Fitting a minibinder to the helices of FliT

How can a small protein hold on to a surface where oily and charged side chains lie next to one another? Covering the hydrocarbon is favorable, but any charge buried along with it loses its water and needs a partner. That was the problem posed by the helical surface of the flagellar protein FliT from Paenibacillus. Every structure and outcome here came from prediction, and none was confirmed by experiment.

The target sequence was: MDNLIQELEKLCFAIISRIGEVSYEELLEYTEKRQPVLDKMAIMISENPLTPDQKKGVKNILQNDQEIQSRMIDYKLEASNWLRQRDAVKVQRNAYESSYSFDSMIMDQRK

The starting binder, 91 residues long, was: MEERKISKEEFKEIIEELAEKYIEEFKKLVKEKKSEAESFYKLYLLFIRASFREELEELLISIDVSYSEAREIYEEVERRLKEAYEEFKKQ

Co-folded model of the target and the binder:
């Protein structure tokens, strides 16, 4: 259990130390790496409850994960804003194809 | 004061509503910008997995839904998103 908690801490720190620079692809990779650790923890918890120290360690990881979650939501909000703005432009500019690139919008949010 | 736990039925309803919203948004985006379909798929897969944070909390804080039940519900949503993407690619 303690090794799994340490592994989650490492994964979270790798993202948080660069939070303003991470792409959505890097965030997706984080979720892929995180999943097998969570699966193993679930098995071990079904066999033995967490100790108070282990619960504290995981609560600390959840607090760090909140910042990562917020970054994922920022990407979501930017996509939604892009959609609303494009719908307004689309009414005025039927002759224009959707020329705006989703990747270009996301790259602008990486700053 | 007693913290209210989310029942399996309540959790499933919340996740299915989010899934329907995300999948419809994805379908709308790919229709409008076909060249970005893979990027939209990756982004919406990320959004589904971001909701997975509640599963980590269930491991630690309060549970009326087992981890395996939550995993099954989320895996079904991911499968539905992938099917929508694959169906788009056939068109």
């Amino acid at each position: 259990m303690d090794n799994l908690i340490q592994e989650l801490e490492k994964l979270c720190f790798a993202i948080i130390s660069r939070i303003g620079e991470v792409s959505y692809e890097e965030l997706l990779e984080y979720t892929e790496k995180r999943q097998p650790v969570l699966d193993k923890m679930a098995i071990m918890i079904s066999e033995n409850p967490l100790t108070p120290d282990q619960k504290k360690g995981v609560k600390n990881i959840l607090q760090n994960d909140q910042e990562i979650q917020s970054r994922m939501i920022d990407y979501k909000l930017e996509a939604s804003n892009w959609l609303r703005q494009r719908d307004a432009v689309k009414v005025q500019r039927n002759a224009y194809e959707s020329s705006y690139s989703f990747d270009s919008m996301i790259m602008d949010q990486r700053k | 004061m007693e913290e209210r736990k989310i029942s399996k039925e309540e959790f499933k309803e919340i996740i299915e509503e989010l899934a329907e919203k995300y999948i419809e948004e994805f379908k709308k985006l790919v229709k409008e910008k076909k060249s970005e379909a893979e990027s939209f798929y990756k982004l919406y897969l990320l959004f589904i997995r971001a909701s997975f944070r509640e599963e980590l909390e269930e491991l630690l804080i309060s549970i009326d839904v087992s981890y395996s039940e939550a995993r099954e519900i989320y895996e079904e949503v991911e499968r539905r998103l992938k099917e929508a993407y694959e169906e788009f690619k056939k068109q």

The binder laid its second helix along the target, supported by its first and third. Each trial introduced several binder mutations together into the template, meaning the best design up to that point, and was judged against it.

Trial 1 made E32Y, K33N, L46V and L60S. Glu32, in the first helix, had paired with target Arg86, and Lys33, in the following loop, had no steady partner. On the second helix, Leu46 had nestled among target Tyr24, Leu27, Leu28 and Met72, while Leu60 met target Leu50 and Val58. Computed binding went down sharply, and the template stayed. The binder shifted, Val46 reached only target Leu28, and the other new residues held nothing. Shrinking two leucines while removing a salt bridge probably loosened several footholds at once.

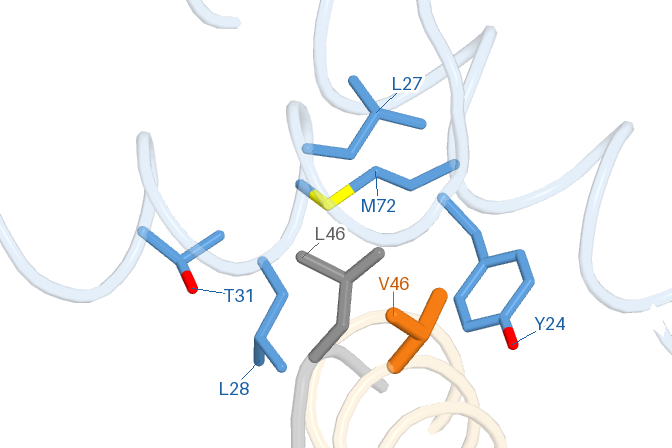
L46V beside target Tyr24, Leu27, Leu28 and Met72, with the old side chain gray, the new one orange and target residues blue. Only one of the repeated predictions is pictured each time, with dashes for its possible hydrogen bonds; only those that persist from model to model count as bonds in the text.

Trial 2 combined S39I, L45P, L46M and R49Y on the second helix. Ser39 had hydrogen-bonded to target Tyr24, all three others had touched target Leu28, and Arg49 had also paired with target Glu32. The set was predicted to destabilize the complex severely and was discarded. No reliable placement emerged. Proline, which cannot donate a helical hydrogen bond, was one suspect, and the loss of two polar interactions was another.

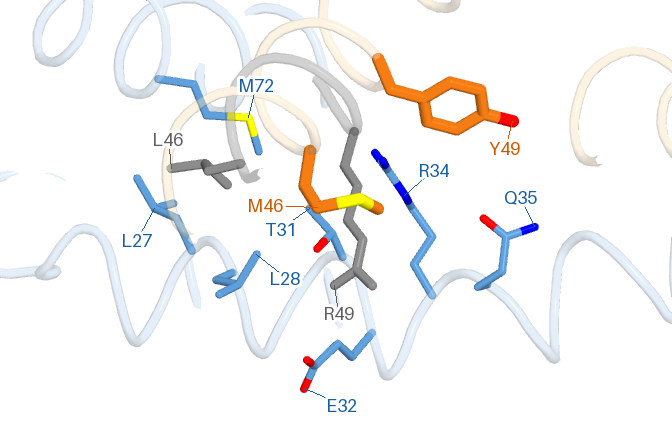
L46M and R49Y, overlaid on the earlier pose, near target Leu28, Thr31, Glu32 and Met72.

Trial 3 tried K42I and F52Y on the same helix. Lys42 had lain across target Tyr24 and Leu28, and Phe52 against target Gln35. This variant was far inferior by the score and was dropped. The model could not position it with confidence. Lysine offers a flexible hydrocarbon stem with a tip that can stay in water, which a short, branched isoleucine may have failed to imitate, though the added hydroxyl at 52 could not be excluded.

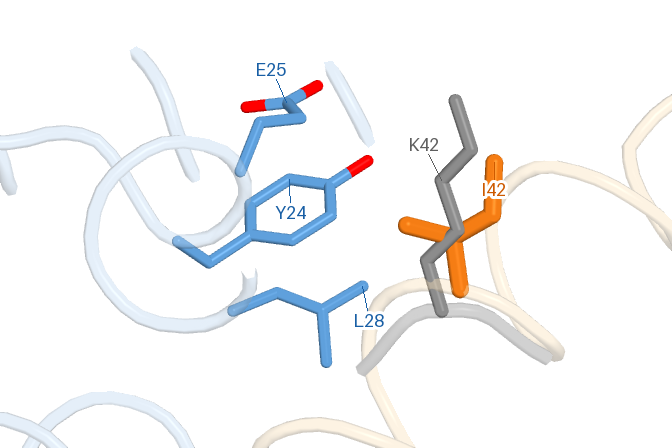
K42I, overlaid on the earlier pose, with target Tyr24, Glu25 and Leu28.

Trial 4 brought E25Y, F52H, L59F and L60I. Glu25, in the first helix, had no lasting contact, Phe52 had met target Gln35, Leu59 target Ala42, and Leu60 target Leu50 and Val58. The variant was predicted to bind much more weakly and was not kept. In a displaced pose, Tyr25 found target Ala88, His52 only grazed Gln35, and positions 59 and 60 lost their partners. Keeping those two hydrophobic was apparently not enough in this combination.

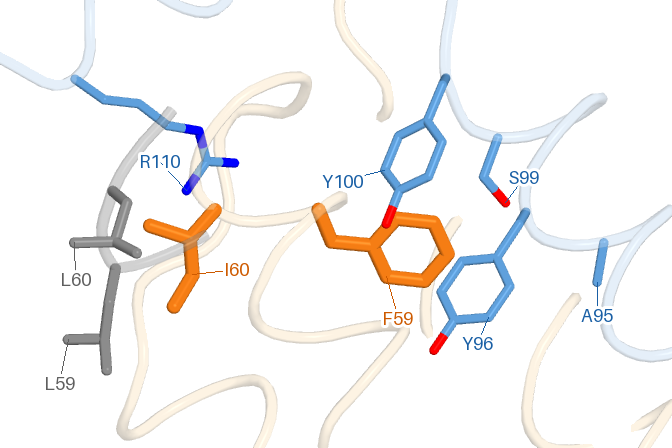
L60I and L59F, with the old binder overlaid on the new pose, near target Ala95, Tyr96 and Tyr100.

In trial 5 the mutations were Y22R, E25D, L43W and I61V. Tyr22, in the first helix, had rested on target Lys76, and Glu25 had been free. On the second helix, Leu43 had touched target Tyr24 and Tyr75, and Ile61 had brushed target Lys59. The combination was predicted to be strongly deleterious, leaving the template unchanged. Its pose was too uncertain to read, but an arginine facing Lys76 could have introduced repulsion.

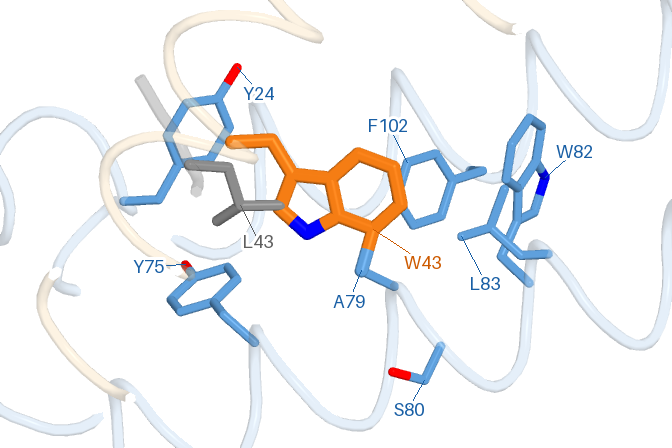
L43W with target Tyr24, Tyr75, Ala79 and Trp82.

Trial 6 paired E25Q with Y67H. Glu25 had no regular partner, whereas Tyr67, on the third helix, had hydrogen-bonded to target Gln35 and Asp39 and covered target Leu38 and Ala42. Computed binding fell steeply, and both were rejected. No dependable complex was modelled. The likelier cause lay at 67, since histidine is too short to reproduce both tyrosine's ring contact and the reach of its hydroxyl.

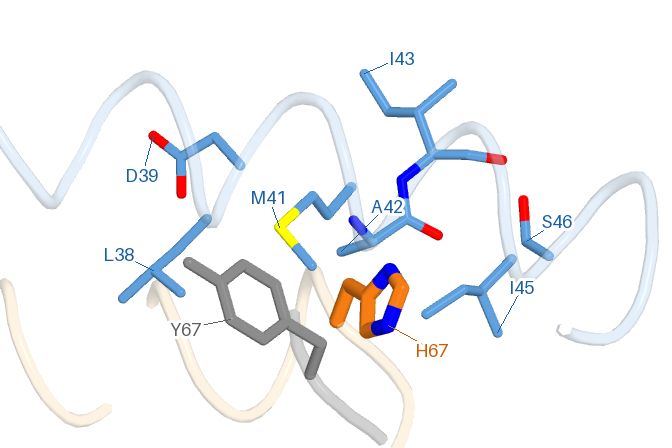
Y67H, overlaid on the earlier pose, with target Leu38, Asp39 and Ala42.

Trial 7 introduced Y22L, K33E, L43W and Y44W. Tyr22 had leaned on target Lys76 and Leu43 on target Tyr24 and Tyr75, while Lys33 and Tyr44 had no steady contacts. The result was inferior by the score, so the template stood. Leu22 now met target Phe102, Glu33 skimmed target Arg86, Trp43 touched target Tyr24 and Ala79, and Trp44 reached target Leu83. However, the binder had moved, and neither its residue 43 nor its Phe47 still covered target Tyr75. Two adjacent tryptophans may have been too bulky for the original seating.

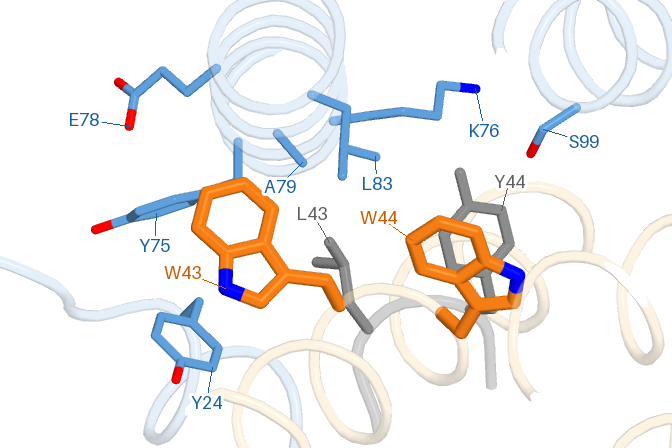
L43W and Y44W with target Tyr24, Tyr75, Ala79 and Leu83.

Trial 8 made K28R and L43W. Lys28, in the first helix, had been unengaged, and Leu43 had sat against target Tyr24 and Tyr75. The pair was predicted to stabilize the complex and became the template. Arg28 lay along target Leu83 and formed a salt bridge with target Asp87, and Trp43 kept both tyrosines while adding target Ala79. Either could have supplied the gain. Tryptophan at 43 was thus acceptable, so its presence alone did not explain the earlier setbacks.

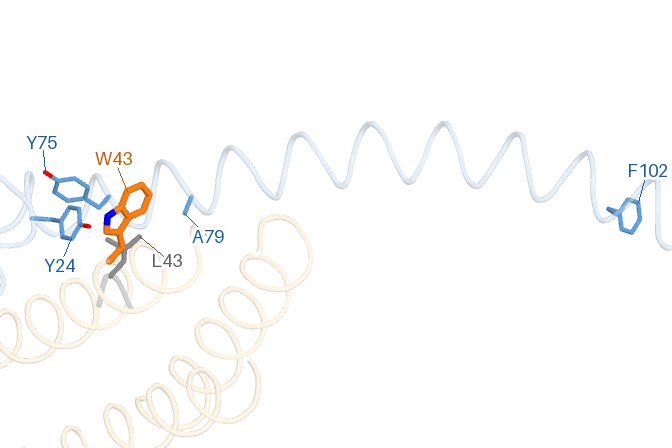
L43W with target Tyr24, Tyr75, Ala79 and Phe102.

Trial 9 applied E32R, L45F, A50N and E54D. Glu32 had paired with target Arg86. Along the second helix, Leu45 had touched target Leu28, Ala50 had fitted against target Met72, and both Glu54 and the backbone of Ala50 had hydrogen-bonded to target Gln69. The variant was predicted to bind far more weakly and was set aside. With no trustworthy pose, charge repulsion at 32 and crowding at 50 remained only plausible explanations.

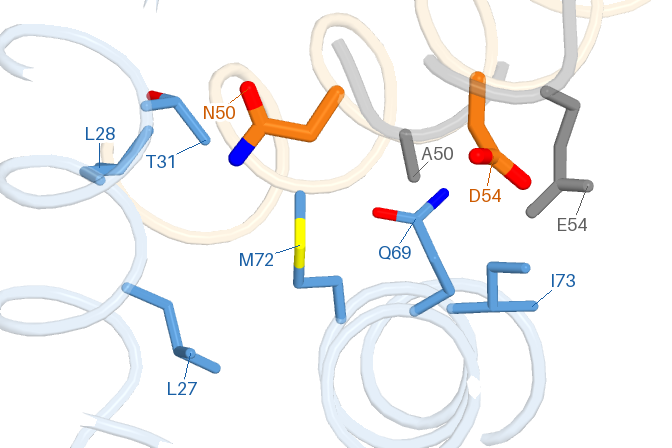
A50N and E54D, overlaid on the earlier pose, near target Gln69, Met72 and Ile73.

Trial 10 tested Y22D and W43I. Tyr22 had rested against target Lys76, and Trp43 against target Tyr24, Tyr75 and Ala79. Computed binding went up, and both mutations entered the template. Asp22 formed a salt bridge to Lys76, while Ile43 retained the tyrosines and also touched that lysine. The pair seemed to suit both parts of a lysine, its charged tip and its hydrocarbon stem, although their contributions were not separated.

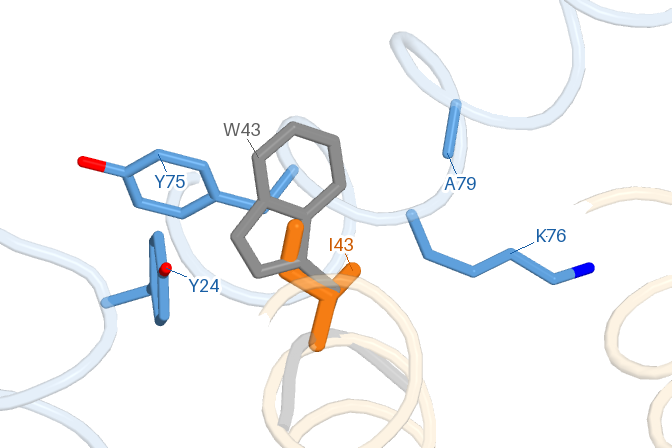
W43I with target Tyr24, Tyr75, Lys76 and Ala79.

Trial 11 comprised D22N, R28K, Y67M and R71A. Asp22, Arg28 and the third helix's Arg71 had formed salt bridges with target Lys76, Asp87 and Asp39, respectively, and Tyr67 had hydrogen-bonded to target Gln35 and Asp39. Together they were predicted to be highly deleterious, and none was retained. Asn22 kept a hydrogen bond to Lys76, Lys28 touched only target Leu83, Met67 only target Ala42, and Ala71 nothing. Losing three salt bridges and the tyrosine's hydrogen bonds probably accounted for the decline.

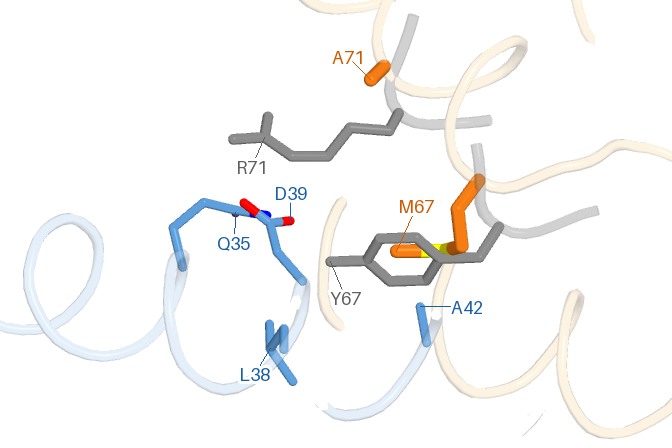
Y67M and R71A with target Gln35, Leu38, Asp39 and Ala42.

Trial 12 made L29T, F47Y, L56V and Y67V. Leu29, in the first helix, had touched target Ala79, Trp82 and Leu83, and Phe47 target Ile73 and Lys76. Leu56 and Tyr67 had shared target Leu38. These mutations were predicted to destabilize the complex greatly and were abandoned. The binder shifted, and although Tyr47 kept its partners, Thr29 held only Leu83 and neither valine made steady contact. The short, branched replacements presumably lacked reach, and they also suit helices poorly.

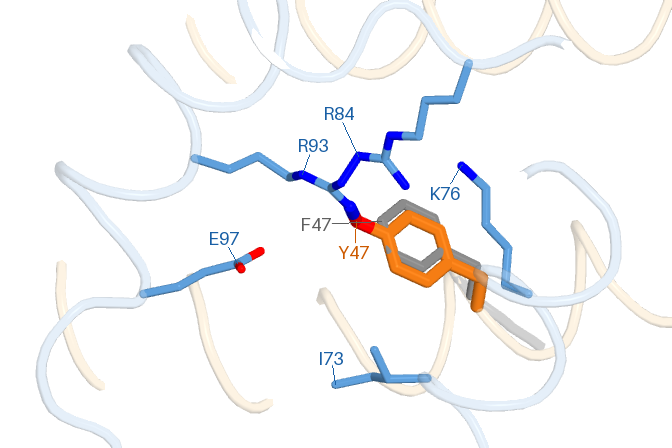
F47Y, with the old binder overlaid on the new pose, near target Ile73 and Lys76.

Trial 13 combined R53S and L60F on the second helix. Arg53 had paired with target Asp65 but also sat close to the like charge of target Arg34. Leu60, in this template, had touched target Ala42 and Ile45. The outcome was predicted to be neutral, and the template remained. Ser53 hydrogen-bonded to Arg34, and Phe60 spread across target Leu38, Met41, Ala42, Ile45 and Val58. Reduced repulsion and broader burial may have been offset by the lost salt bridge.

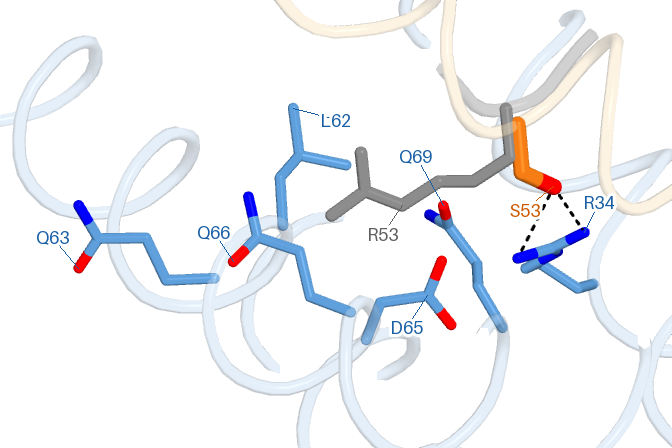
R53S with target Arg34, Leu62, Asp65 and Gln69.

Trial 14 took R53S and L60F together with E32A and E58N. Arg53 and Leu60 began with the contacts just described, Glu32 had touched target Trp82 and paired with target Arg86 and Lys90, and Glu58, on the second helix, had no stable partner. This variant was superior by the score, and all four were carried forward. Ser53 and Phe60 behaved as before, Ala32 lay against Trp82 and Arg86, and Asn58 remained free. The comparison with trial 13 pointed to E32A, E58N or both, at least in this company, but the contacts did not explain why giving up salt bridges should help.

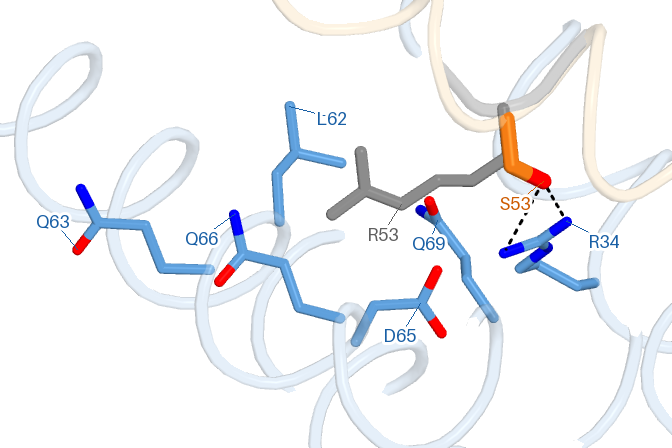
R53S with target Arg34, Asp65 and Gln69.

Trial 15 introduced D22N, K42R, L46K and I61L. Asp22 had paired with target Lys76, Lys42 had covered target Tyr24 and Leu28, Leu46 had filled the space among target Tyr24, Leu27, Leu28 and Met72, and Ile61 had met target Lys55. Computed binding dropped drastically, and the variant was rejected. It had no convincing pose. Placing a lysine's charge in the oily pocket at 46 seemed the likeliest cause.

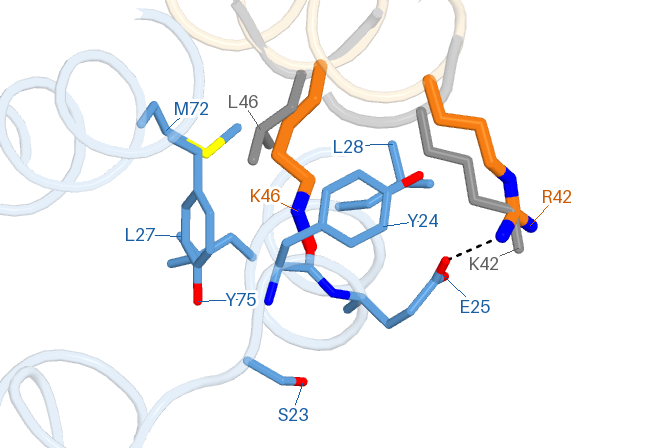
L46K and K42R, overlaid on the earlier pose, with target Tyr24, Leu27, Leu28 and Met72.

Trial 16 made L29A and F47A. Leu29 had contacted target Ala79, Trp82 and Leu83, and Phe47 target Ile73 and Lys76. Computed binding was essentially unchanged, and the template was kept. Ala29 still touched Leu83 and Ala47 still touched Lys76, while binder Phe40 gained target Trp82 and binder Tyr44 gained target Ala79. Neighboring rings may have compensated, and neither large side chain appeared essential here.

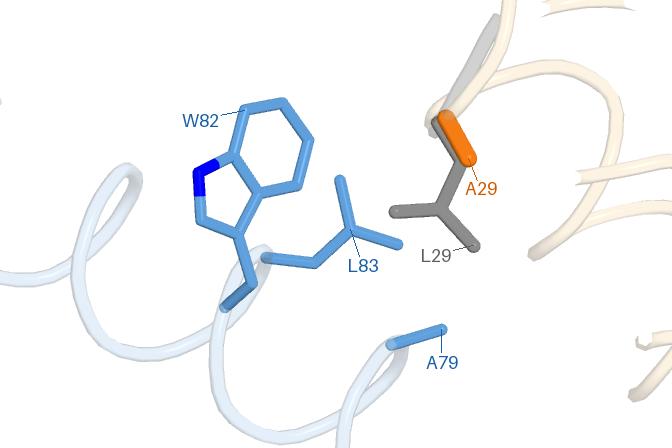
L29A with target Ala79, Trp82 and Leu83.

Trial 17 tried L29F, K33Y, Y44N and R49H. Leu29 and Lys33 had both touched target Trp82, Tyr44 had lain on target Lys76, and Arg49 had met target Leu28 and Thr31 and paired with target Glu32. The variant was predicted to bind more weakly and went no further. Phe29 and Tyr33 both reached target Trp82 and Leu83, and Asn44 hydrogen-bonded to Lys76, but His49 held only Thr31. The added rings perhaps could not repay the loss of arginine's reach and charge.

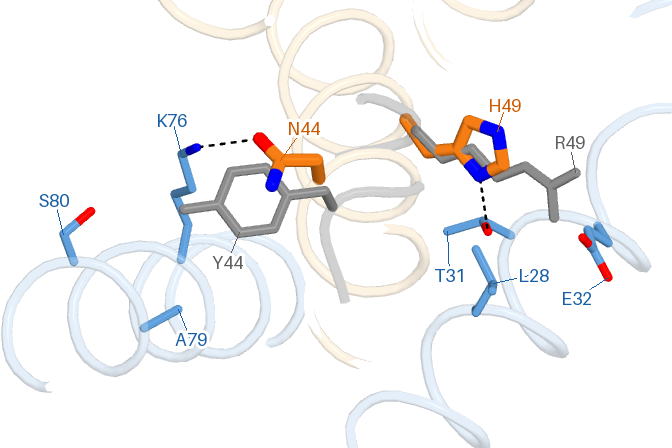
R49H and Y44N with target Leu28, Thr31, Glu32 and Lys76.

Trial 18 paired L29V with F60L. Leu29 had touched target Ala79, Trp82 and Leu83, and Phe60 had spanned the patch from target Leu38 to Val58. The change was predicted to be deleterious and was not adopted. Val29 kept only Leu83, Leu60 kept only target Ala42 and Ile45, and binder Glu57 lost its salt bridge to target Lys59. Since alanine at 29 had been tolerated, suspicion fell on the smaller residue at 60, though valine's branching might also have mattered.

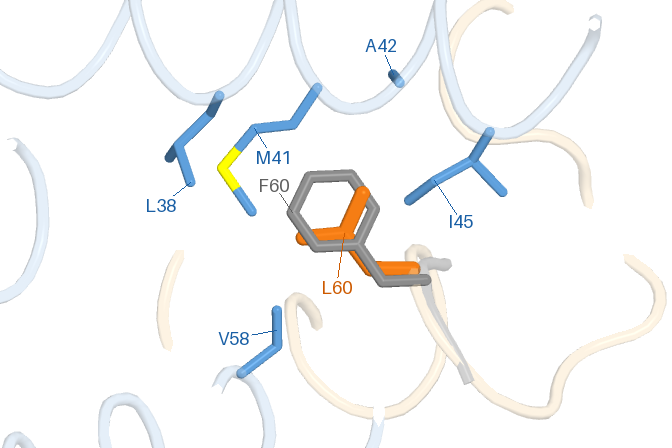
F60L with target Leu38, Met41, Ala42, Ile45 and Val58.

Trial 19 made F52R and I61V. Phe52 had only just reached target Gln35, and Ile61 had rested on target Lys55. Computed binding went down, so the template held. Arg52 gained a hydrogen bond to Gln35, but Val61 lost contact, binder Glu57 left target Lys59, and binder Phe60 left target Ala42. Loosening this end of the helix may have outweighed the new hydrogen bond.

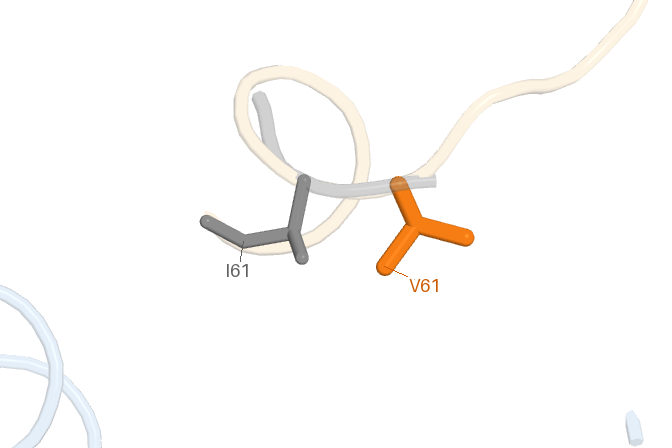
I61V, with the old binder overlaid on the new pose and no target residue close enough to draw.

The best design overall was the one from trial 14, carrying Y22D, K28R, E32A, L43I, R53S, E58N and L60F. It had a confidently modelled interface and was predicted to bind far more tightly than the start.

Its sequence was: MEERKISKEEFKEIIEELAEKDIEEFKRLVKAKKSEAESFYKIYLLFIRASFSEELENLFISIDVSYSEAREIYEEVERRLKEAYEEFKKQ

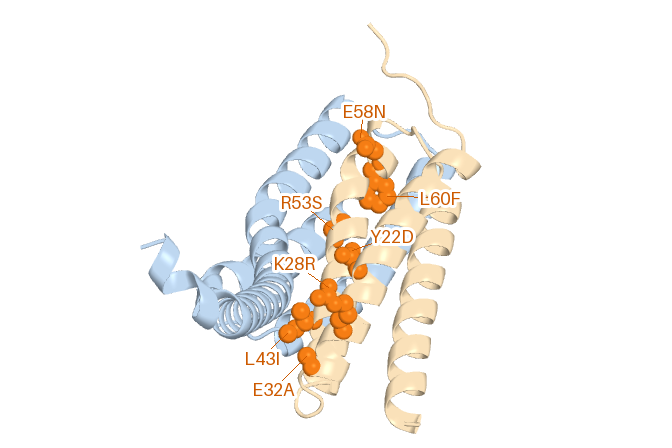
The whole final complex, with the target pale blue, the binder pale orange and side chains that differ from the start as orange spheres.

What, then, did this target want? The predictions favored a hydrophobic stripe along the binder's second helix: isoleucine at 43 against target Tyr24 and Tyr75, leucine at 46 in the pocket beside target Met72, leucine at 56 on target Leu38, and phenylalanine at 60 over the patch around target Met41. Around that stripe they favored matched charges, with binder Asp22 facing target Lys76, Arg28 facing target Asp87, and Arg49 facing target Glu32. On the third helix they favored keeping Tyr67 and Arg71 against target Gln35 and Asp39. Small residues served at binder positions 32 and 53, and 29 and 47 tolerated alanine.

Because mutations always came in groups, these preferences remained inferences. With that caution, the predictions argued against charge in the pocket at 46, proline in the central helix, positive residues facing target Lys76 or Arg86, and shorter replacements for binder Lys42, Arg49, Phe60 and Tyr67.